# Mutating a nanobody against a Chitinophaga FHA domain-containing protein

The target was an FHA domain-containing protein from Chitinophaga.

Target sequence: MEKIATPIGIRLTNKVTNRYFELKFFNAAHFGREKMGKSIFNDNSISRNHCMIKLIKDDYWVVDVGSTYGTFVEVDGEDIACTSLVQLQNGGTLKLATIPFLVEYIY

Starting nanobody, numbered sequentially along the chain: QVQLQESGGGLVQAGGSLRLSCVASGRISNISFTVWFRQAPGKERKFVAAIDDEFIVYAESVKGRFTISRDNAKNTVHLQMNSLKPEDTAVYYCHSADDDSGDEYWGKGTQVTVSS

The two are predicted to dock like this:
């Protein structure tokens, strides 16, 4: 039986450039070209205030906060638009516009 | 079981104001954040504003016109909507989740109609 710890942060790796950003936070953080992780979000298709990631119980959830081109999570080979809170998966893919990021939980 | 209920919608002329409320009822657990969404007919649901203990966030299209606030004594979140425009016409939903259990809650929505 696998024990699930509560994460203390998230690592996002741009799957095209392999650049990454780590942020430790306990509740919620904003992401976008002028928010957390801007060193890997410097593409013009990514909005200045693009999405919010929130810790709920032991998992991170994402919601789009009015981005121009959308926020998506890949689940079972399908892109799910984050027009509501959508659960991120440790080891899963988050897309800001068309830019894919590997999601890793920090423990 | 927690239930969310929106109120305060209605018909208003452009430039007017409305104040929406989202009341949490039932067995209250650890709800620290609330999100407002809106959905116009035939359109995708869109983010409007969110509030939690550390952050307040607005969609760019409503920034400066809408204000979200929380009244913890009444387990209520408000959305004050000023300078309303016809493009703000939509059903407005509040959404939250329990921080401890992960259970999600949605309200049934309240209609806002802004006439030109």
């Amino acid at each position: 039986m696998e024990k699930i710890a509560t994460p203390i942060g998230i690592r996002l790796t741009n799957k095209v450039t392999n650049r990454y950003f780590e942020l430790k936070f306990f509740n919620a953080a904003h992401f976008g070209r002028e928010k957390m992780g801007k060193s890997i979000f410097n593409d013009n298709s990514i909005s200045r205030n693009h999405c919010m990631i929130k810790l709920i119980k032991d998992d991170y959830w994402v919601v789009d906060v009015g981005s121009t081109y959308g926020t998506f999570v890949e689940v079972d080979g399908e892109d799910i638009a984050c027009t509501s809170l959508v659960q991120l998966q440790n080891g899963g893919t988050l897309k800001l516009a068309t830019i894919p990021f590997l999601v890793e939980y920090i423990y | 079981q927690v239930q969310l209920q929106e109120s305060g919608g209605g018909l208003v002329q452009a430039g007017g104001s409305l104040r929406l409320s989202c009341v949490a009822s039932g067995r209250i657990s650890n709800i620290s954040f609330t999100v407002w969404f809106r959905q116009a007919p035939g359109k995708e649901r869109k983010f409007v504003a969110a509030i939690d203990d550390e952050f307040i966030v607005y969609a760019e299209s409503v920034k400066g016109r809408f204000t979200i606030s929380r009244d913890n004594a009444k387990n209520t979140v408000h959305l004050q909507m000023n300078s309303l425009k016809p493009e703000d016409t939509a059903v407005y939903y509040c959404h939250s989740a329990d921080d401890d259990s992960g259970d999600e809650y949605w309200g049934k929505g309240t209609q806002v109609t802004v006439s030109s």

All structures and binding outcomes described here were predicted by a model, not measured.

## F to L at position 33, D to Y at position 100

In the binder's CDR1, F33 lay against target K54, I56 and L85, while D100 in CDR3 grazed target K57. The mutant scored above the starting design and became the reference. L33 traded target I56 for M52, and Y100 remained peripheral. The smaller leucine may have fitted better, but neither mutation was tested alone.

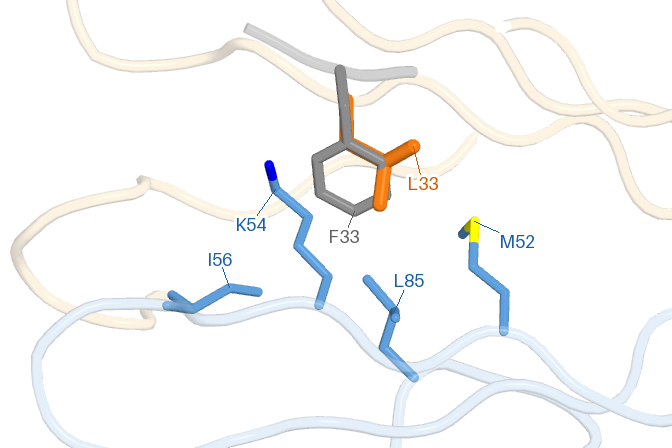
F to L at position 33, with the old side chain gray, the new one orange, and target M52, K54, I56 and L85 blue. Throughout, dashed lines are the polar contacts of just the one model drawn; a bond that most other predictions lack is treated as absent in the text.

## V to I at position 57, D to T at position 98

V57 in CDR2 rested on target V65, and D98 in CDR3 brushed target I56. Predicted binding was reduced, so the reference stood. I57 additionally reached target H30 and M52, T98 stayed marginal, and binder F55 lost target A29. Isoleucine may have crowded its neighbor.

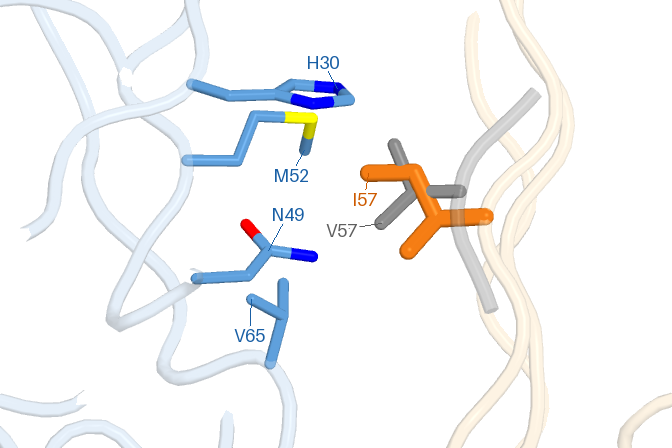
V to I at position 57, near target H30, M52 and V65.

## D to S at position 99

D99 in CDR3 shared a backbone hydrogen bond with target K57. The mutant ranked far worse and was discarded. It could not be placed confidently on the target. Serine can form the same backbone bond, so the acidic side chain probably mattered: in the starting design it had formed a salt bridge with target K54.

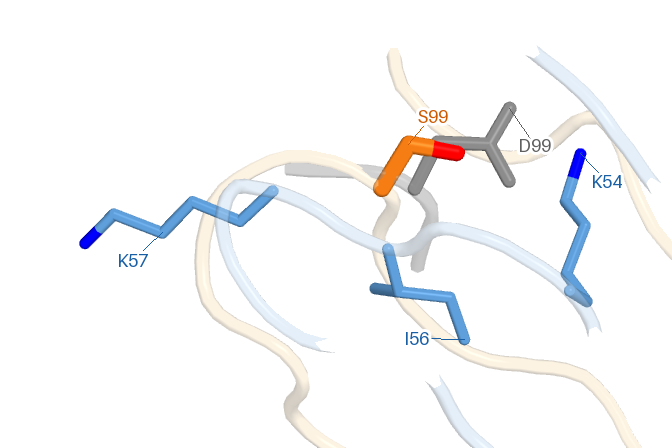
D to S at position 99, near target K54, I56 and K57.

## A to E at position 50, D to S at position 98

Binder A50, in CDR2, and D98 lightly touched target M52 and I56, respectively. This pair scored far below the reference and was dropped. No reliable binding arrangement emerged. A longer, charged residue beside nonpolar M52 was a plausible cause, although S98 may have contributed.

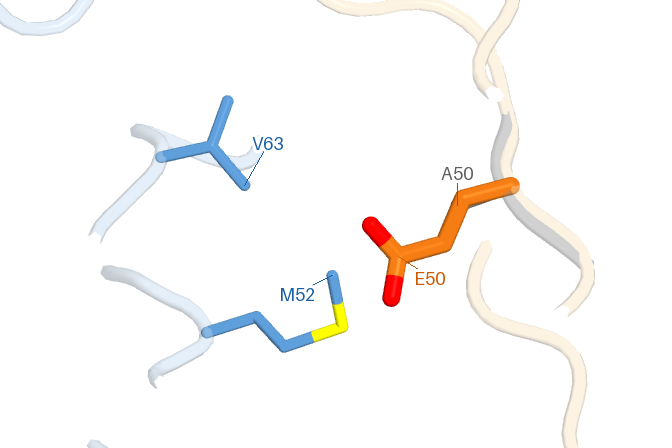
A to E at position 50, laid onto the earlier design's pose beside target M52 and V63.

## D to W at position 99

Binder D99 still held target K57 through its backbone. With tryptophan, predicted binding was greatly reduced, and aspartate stayed. The model again found no convincing placement. Since small and large replacements both failed, losing aspartate's chemistry seemed a likelier cause than size alone.

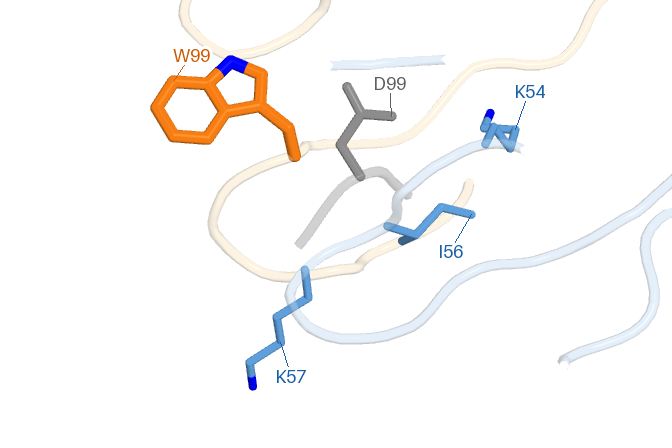
D to W at position 99, beside target K54, I56 and K57.

## S to T at position 32, F to L at position 55

S32 in CDR1 hydrogen-bonded to target K54, and F55 in CDR2 covered target A28, A29 and M52. The pair was expected to enhance affinity and was carried forward. T32 added a hydrogen bond to target N27, while L55 kept phenylalanine's partners. Binder A50 settled against target M52, though contacts with target T83 and L85 were lost. The fit around CDR1 and CDR2 may have outweighed those losses.

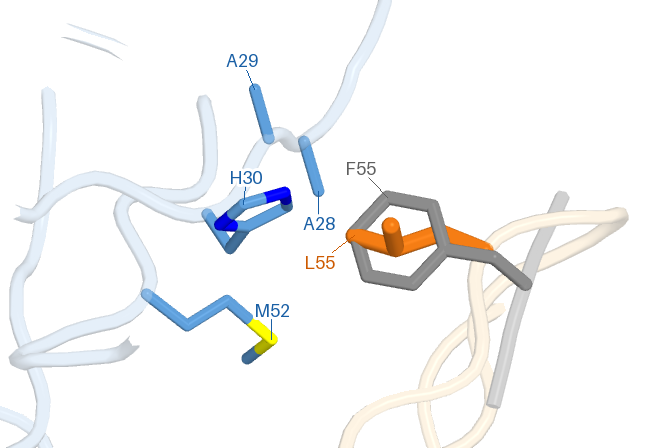
F to L at position 55, against target A28, A29 and M52.

## L to F at position 55

Binder L55 sat on target A28, A29 and M52. Restoring phenylalanine, with T32 retained, ranked worse, so leucine stayed. F55 missed target A29, and binder F47 lost target D64, although binder H95 regained target L85. This reversal isolated a benefit of leucine, which probably matched the patch better than a flat ring.

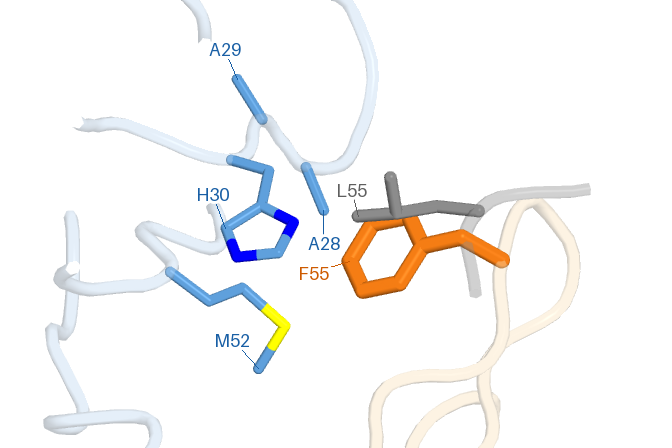
L to F at position 55, against target A28, A29 and M52.

## D to G at position 53, V to R at position 57

In CDR2, D53 skimmed target N27 and V57 contacted target V65. Predicted binding was essentially unchanged, and the reference was kept. G53 made no lasting contact, while R57 switched to target H30, with packing and a hydrogen bond. Framework contacts also shifted, and gains may have balanced losses.

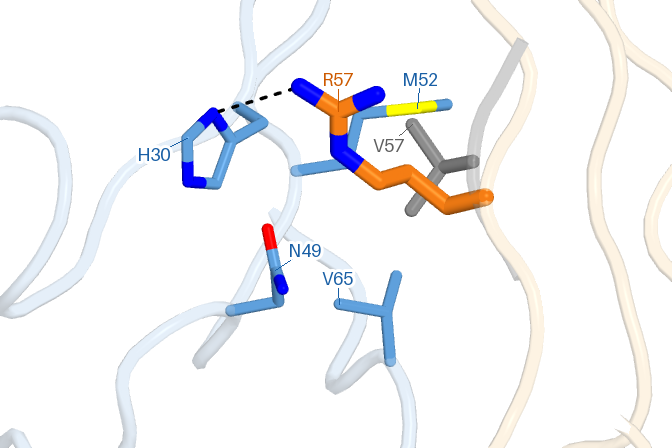
V to R at position 57, near target H30, M52 and V65.

## D to E at position 99, E to G at position 104

In CDR3, D99 formed a salt bridge with target K54 alongside its backbone bond to K57, and E104 grazed target W61 and L85. The mutant scored below the reference and was set aside. E99 kept only the backbone bond, G104 had no steady partner, and binder D52 lost its hydrogen bond to target N27. Glutamate may have been too long to position its charge, though G104 could have shared the blame.

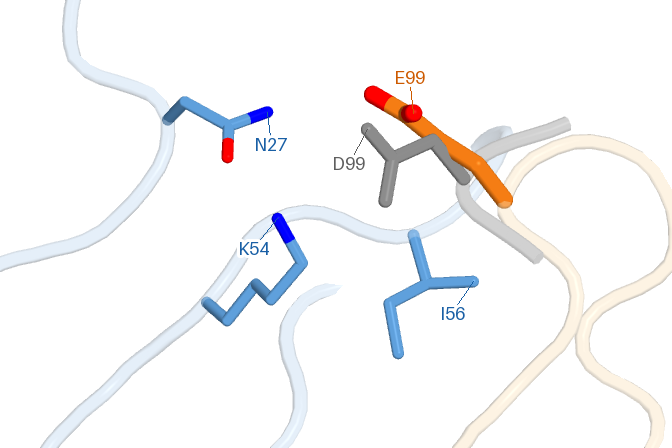
D to E at position 99, near target N27, K54 and I56.

## E to Q at position 104

Binder E104 lay at the fringe of target W61 and L85. Glutamine was predicted to stabilize the complex and entered the reference. Q104 only brushed those residues and target I56, so contacts explained little. A neutral amide may have been easier to accommodate than a charge beside this hydrophobic surface.

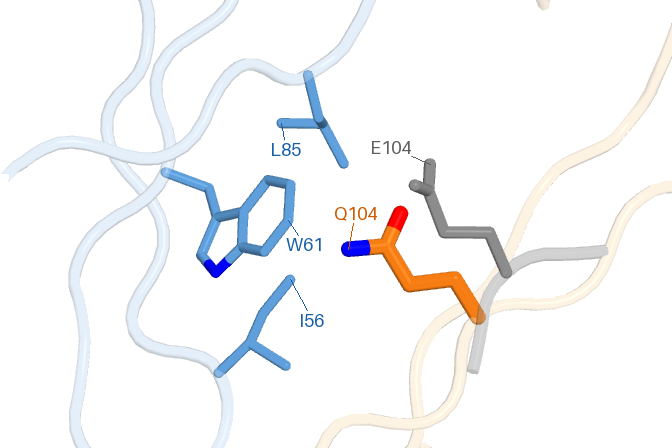
E to Q at position 104, beside target I56, W61 and L85.

## L to V at position 55

Binder L55 spanned target A28, A29 and M52. Valine was expected to reduce affinity and was not adopted. V55 scarcely reached target A28, suggesting that it was too short. A new salt bridge between binder E60 and target R48 did not compensate.

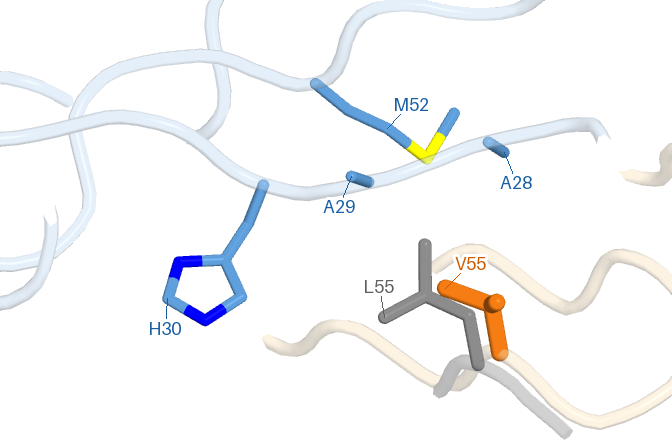
L to V at position 55, near target A28, A29 and M52.

## D to E at position 52, G to P at position 102

D52 in CDR2 lay against target A28 and K54, forming a salt bridge with the lysine. G102 in CDR3 skirted target I56 and K57. The mutant ranked far worse, leaving the reference in place. E52 kept the bridge but moved its packing to target N27, and P102 met target W61. Either the longer acid or proline's rigid backbone could have disturbed the fit.

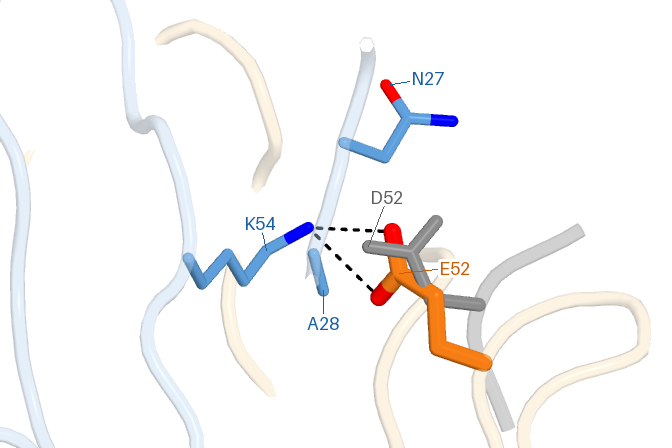
D to E at position 52, beside target N27, A28 and K54.

## Q to D at position 104

Binder Q104 made glancing contact with target I56, W61 and L85. Aspartate scored below glutamine and was rejected. D104 had no persistent contact. Both acids had now trailed the amide, supporting the inference that negative charge suited this spot poorly.

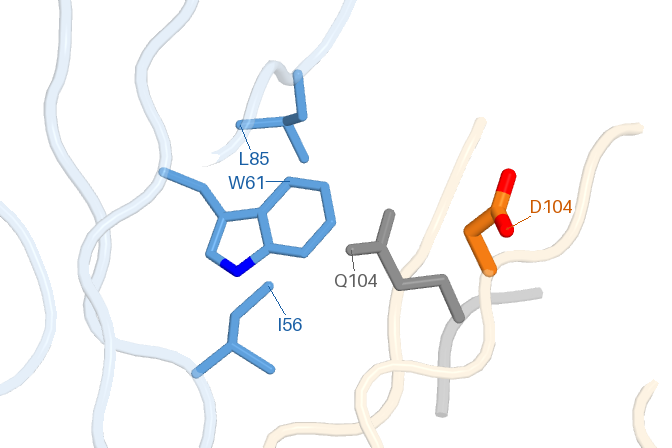
Q to D at position 104, near target I56, W61 and L85.

## D to Q at position 53, L to P at position 55

Binder D53 hydrogen-bonded to target N27 in this reference, and L55 covered target A28, A29 and M52. The pair was predicted to destabilize the complex greatly and was abandoned. Q53 merely grazed target F26 and N27, while P55 retained only A28. The lost bond and thinner packing probably mattered, and proline may also have strained CDR2.

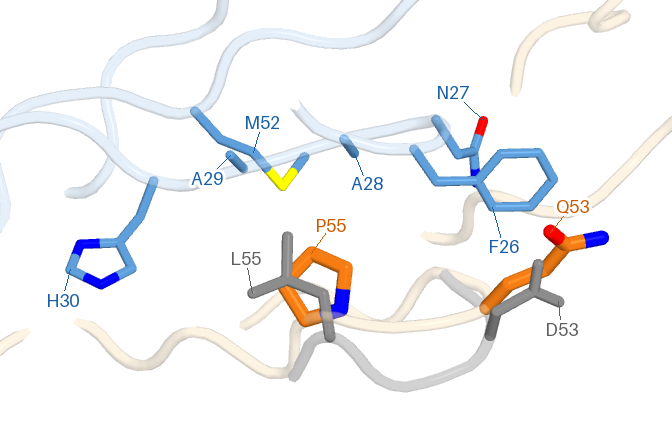
L to P at position 55 and D to Q at position 53, near target F26, N27, A28, A29 and M52.

## A to S at position 59, G to W at position 102

A59 in CDR2 brushed target V65, as binder G102 did target I56 and K57. Predicted binding was reduced, and neither mutation was kept. S59 stayed marginal, W102 leaned on target K57 and W61, and binder F47 lost target V63. Binder L33 and F37 gained contacts, but these may not have repaid the loss of glycine's flexibility.

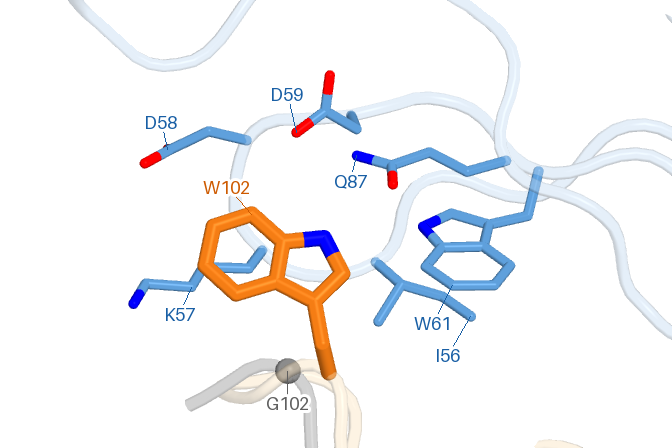
G to W at position 102, beside target I56, K57 and W61.

## L to V at position 55, G to W at position 102

Binder L55 rested on target A28, A29 and M52, with binder G102 just reaching target I56 and K57. The combination scored far below the reference and was discarded. V55 kept only A28, and W102 again met target K57 and W61. Valine alone had cost less, suggesting that tryptophan added its own penalty.

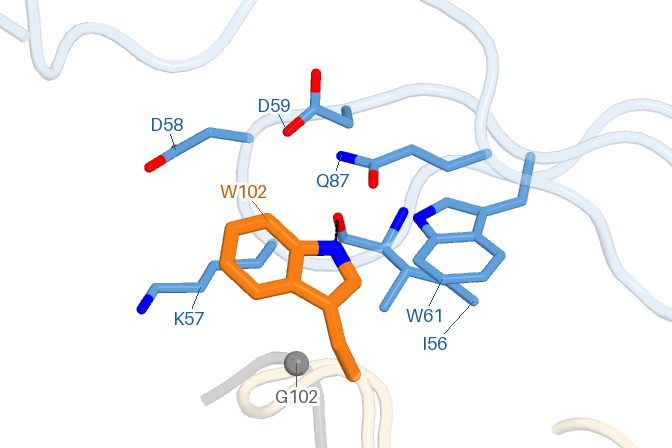
G to W at position 102, among target I56, K57, D58, D59, W61 and Q87.

## N to G at position 30, S to T at position 101

N30 in CDR1 had no stable target contact, and S101 in CDR3 lightly touched target K57. Predicted binding was improved, making this mutant the reference. Neither new residue gained a partner, but binder T32 recovered its hydrogen bond to target N27, and binder Q104 settled onto target W61. The benefit may have come indirectly through loop shape, from either mutation or both.

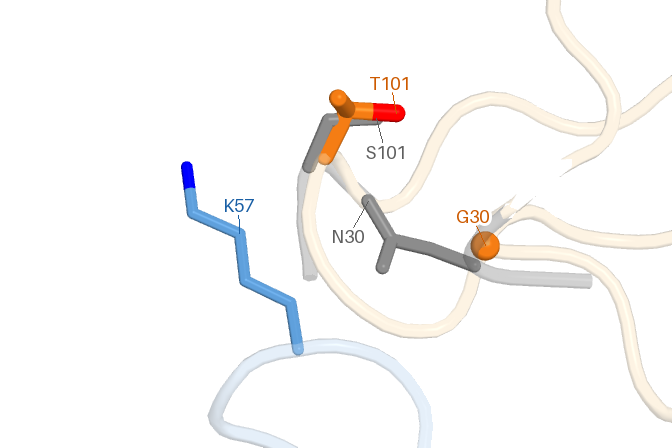
S to T at position 101 and N to G at position 30, with target K57.

## G to N at position 102

Binder G102 sat at the edge of target I56 and K57. Asparagine ranked far worse, so glycine remained. N102 pressed more closely on both residues, but binder Q104 lost target W61 and binder W106 lost target S84. As with proline and tryptophan, a side chain here probably disrupted a loop shape that glycine allowed.

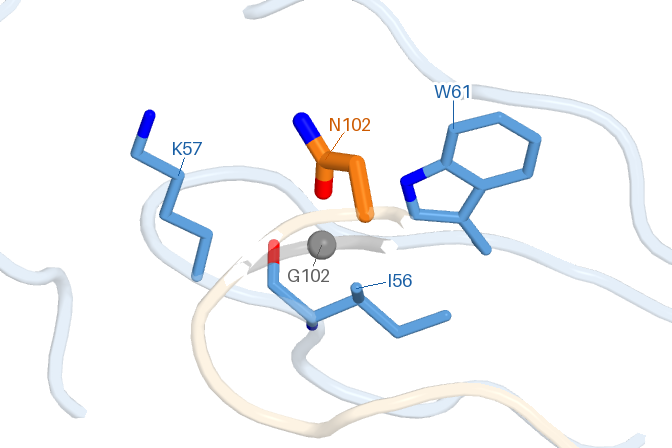
G to N at position 102, beside target I56, K57 and W61.

## D to S at position 52, D to N at position 99

Binder D52 and D99 both formed salt bridges with target K54. D52 also engaged target N27 and A28, and D99 the backbone of target K57. The mutations were expected to reduce affinity and were not retained. S52 kept only packing against K54, while N99 hydrogen-bonded to it and preserved the backbone bond. Losing both bridges was the likely cost, perhaps softened by asparagine's resemblance to aspartate.

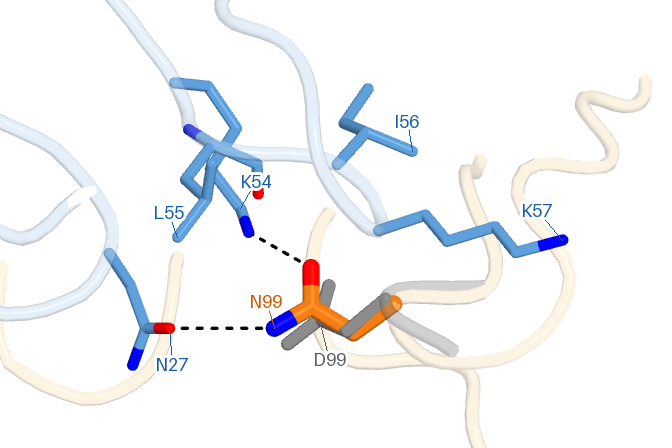
D to N at position 99, near target K54, I56 and K57.

## The final design and what the predictions favor

The best design carried G30, T32, L33, L55, Y100, T101 and Q104. It ranked far better than the start, with a confidently predicted interface.

Final sequence: QVQLQESGGGLVQAGGSLRLSCVASGRISGITLTVWFRQAPGKERKFVAAIDDELIVYAESVKGRFTISRDNAKNTVHLQMNSLKPEDTAVYYCHSADDYTGDQYWGKGTQVTVSS

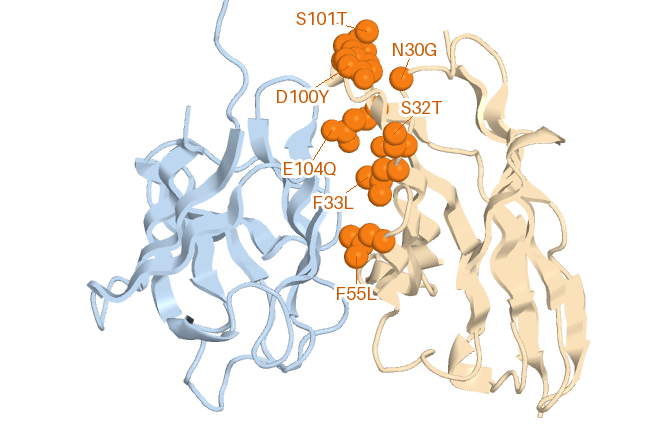
The final complex, with the target pale blue, the binder pale orange and side chains that differ from the start as orange spheres.

The predictions favored short acids at binder positions 52 and 99, both paired with target K54. Binder T32 added hydrogen bonds to target K54 and N27, and D99 tied CDR3 to the backbone of target K57. Every mutant that replaced either aspartate ranked worse, even with glutamate, although only position 99 was tested alone.

Hydrophobic packing surrounded this polar center. Leucine suited binder position 55, against target A28 and A29, better than phenylalanine or valine. Binder A50, V57 and A97 offered small nonpolar side chains to target M52, V65 and I56, respectively. Framework F37, F47 and W106 covered target V63, V65 and S84, and binder E60 paired with target R48, but these were never varied.

In CDR3, the predictions favored glycine at position 102 and neutral glutamine at 104. They argued against acids at 104 and, less directly, against glutamate at 50 or proline at 55. They also disfavored adding bulk at 102, where every replacement made closer contact with the target and yet each mutant ranked worse.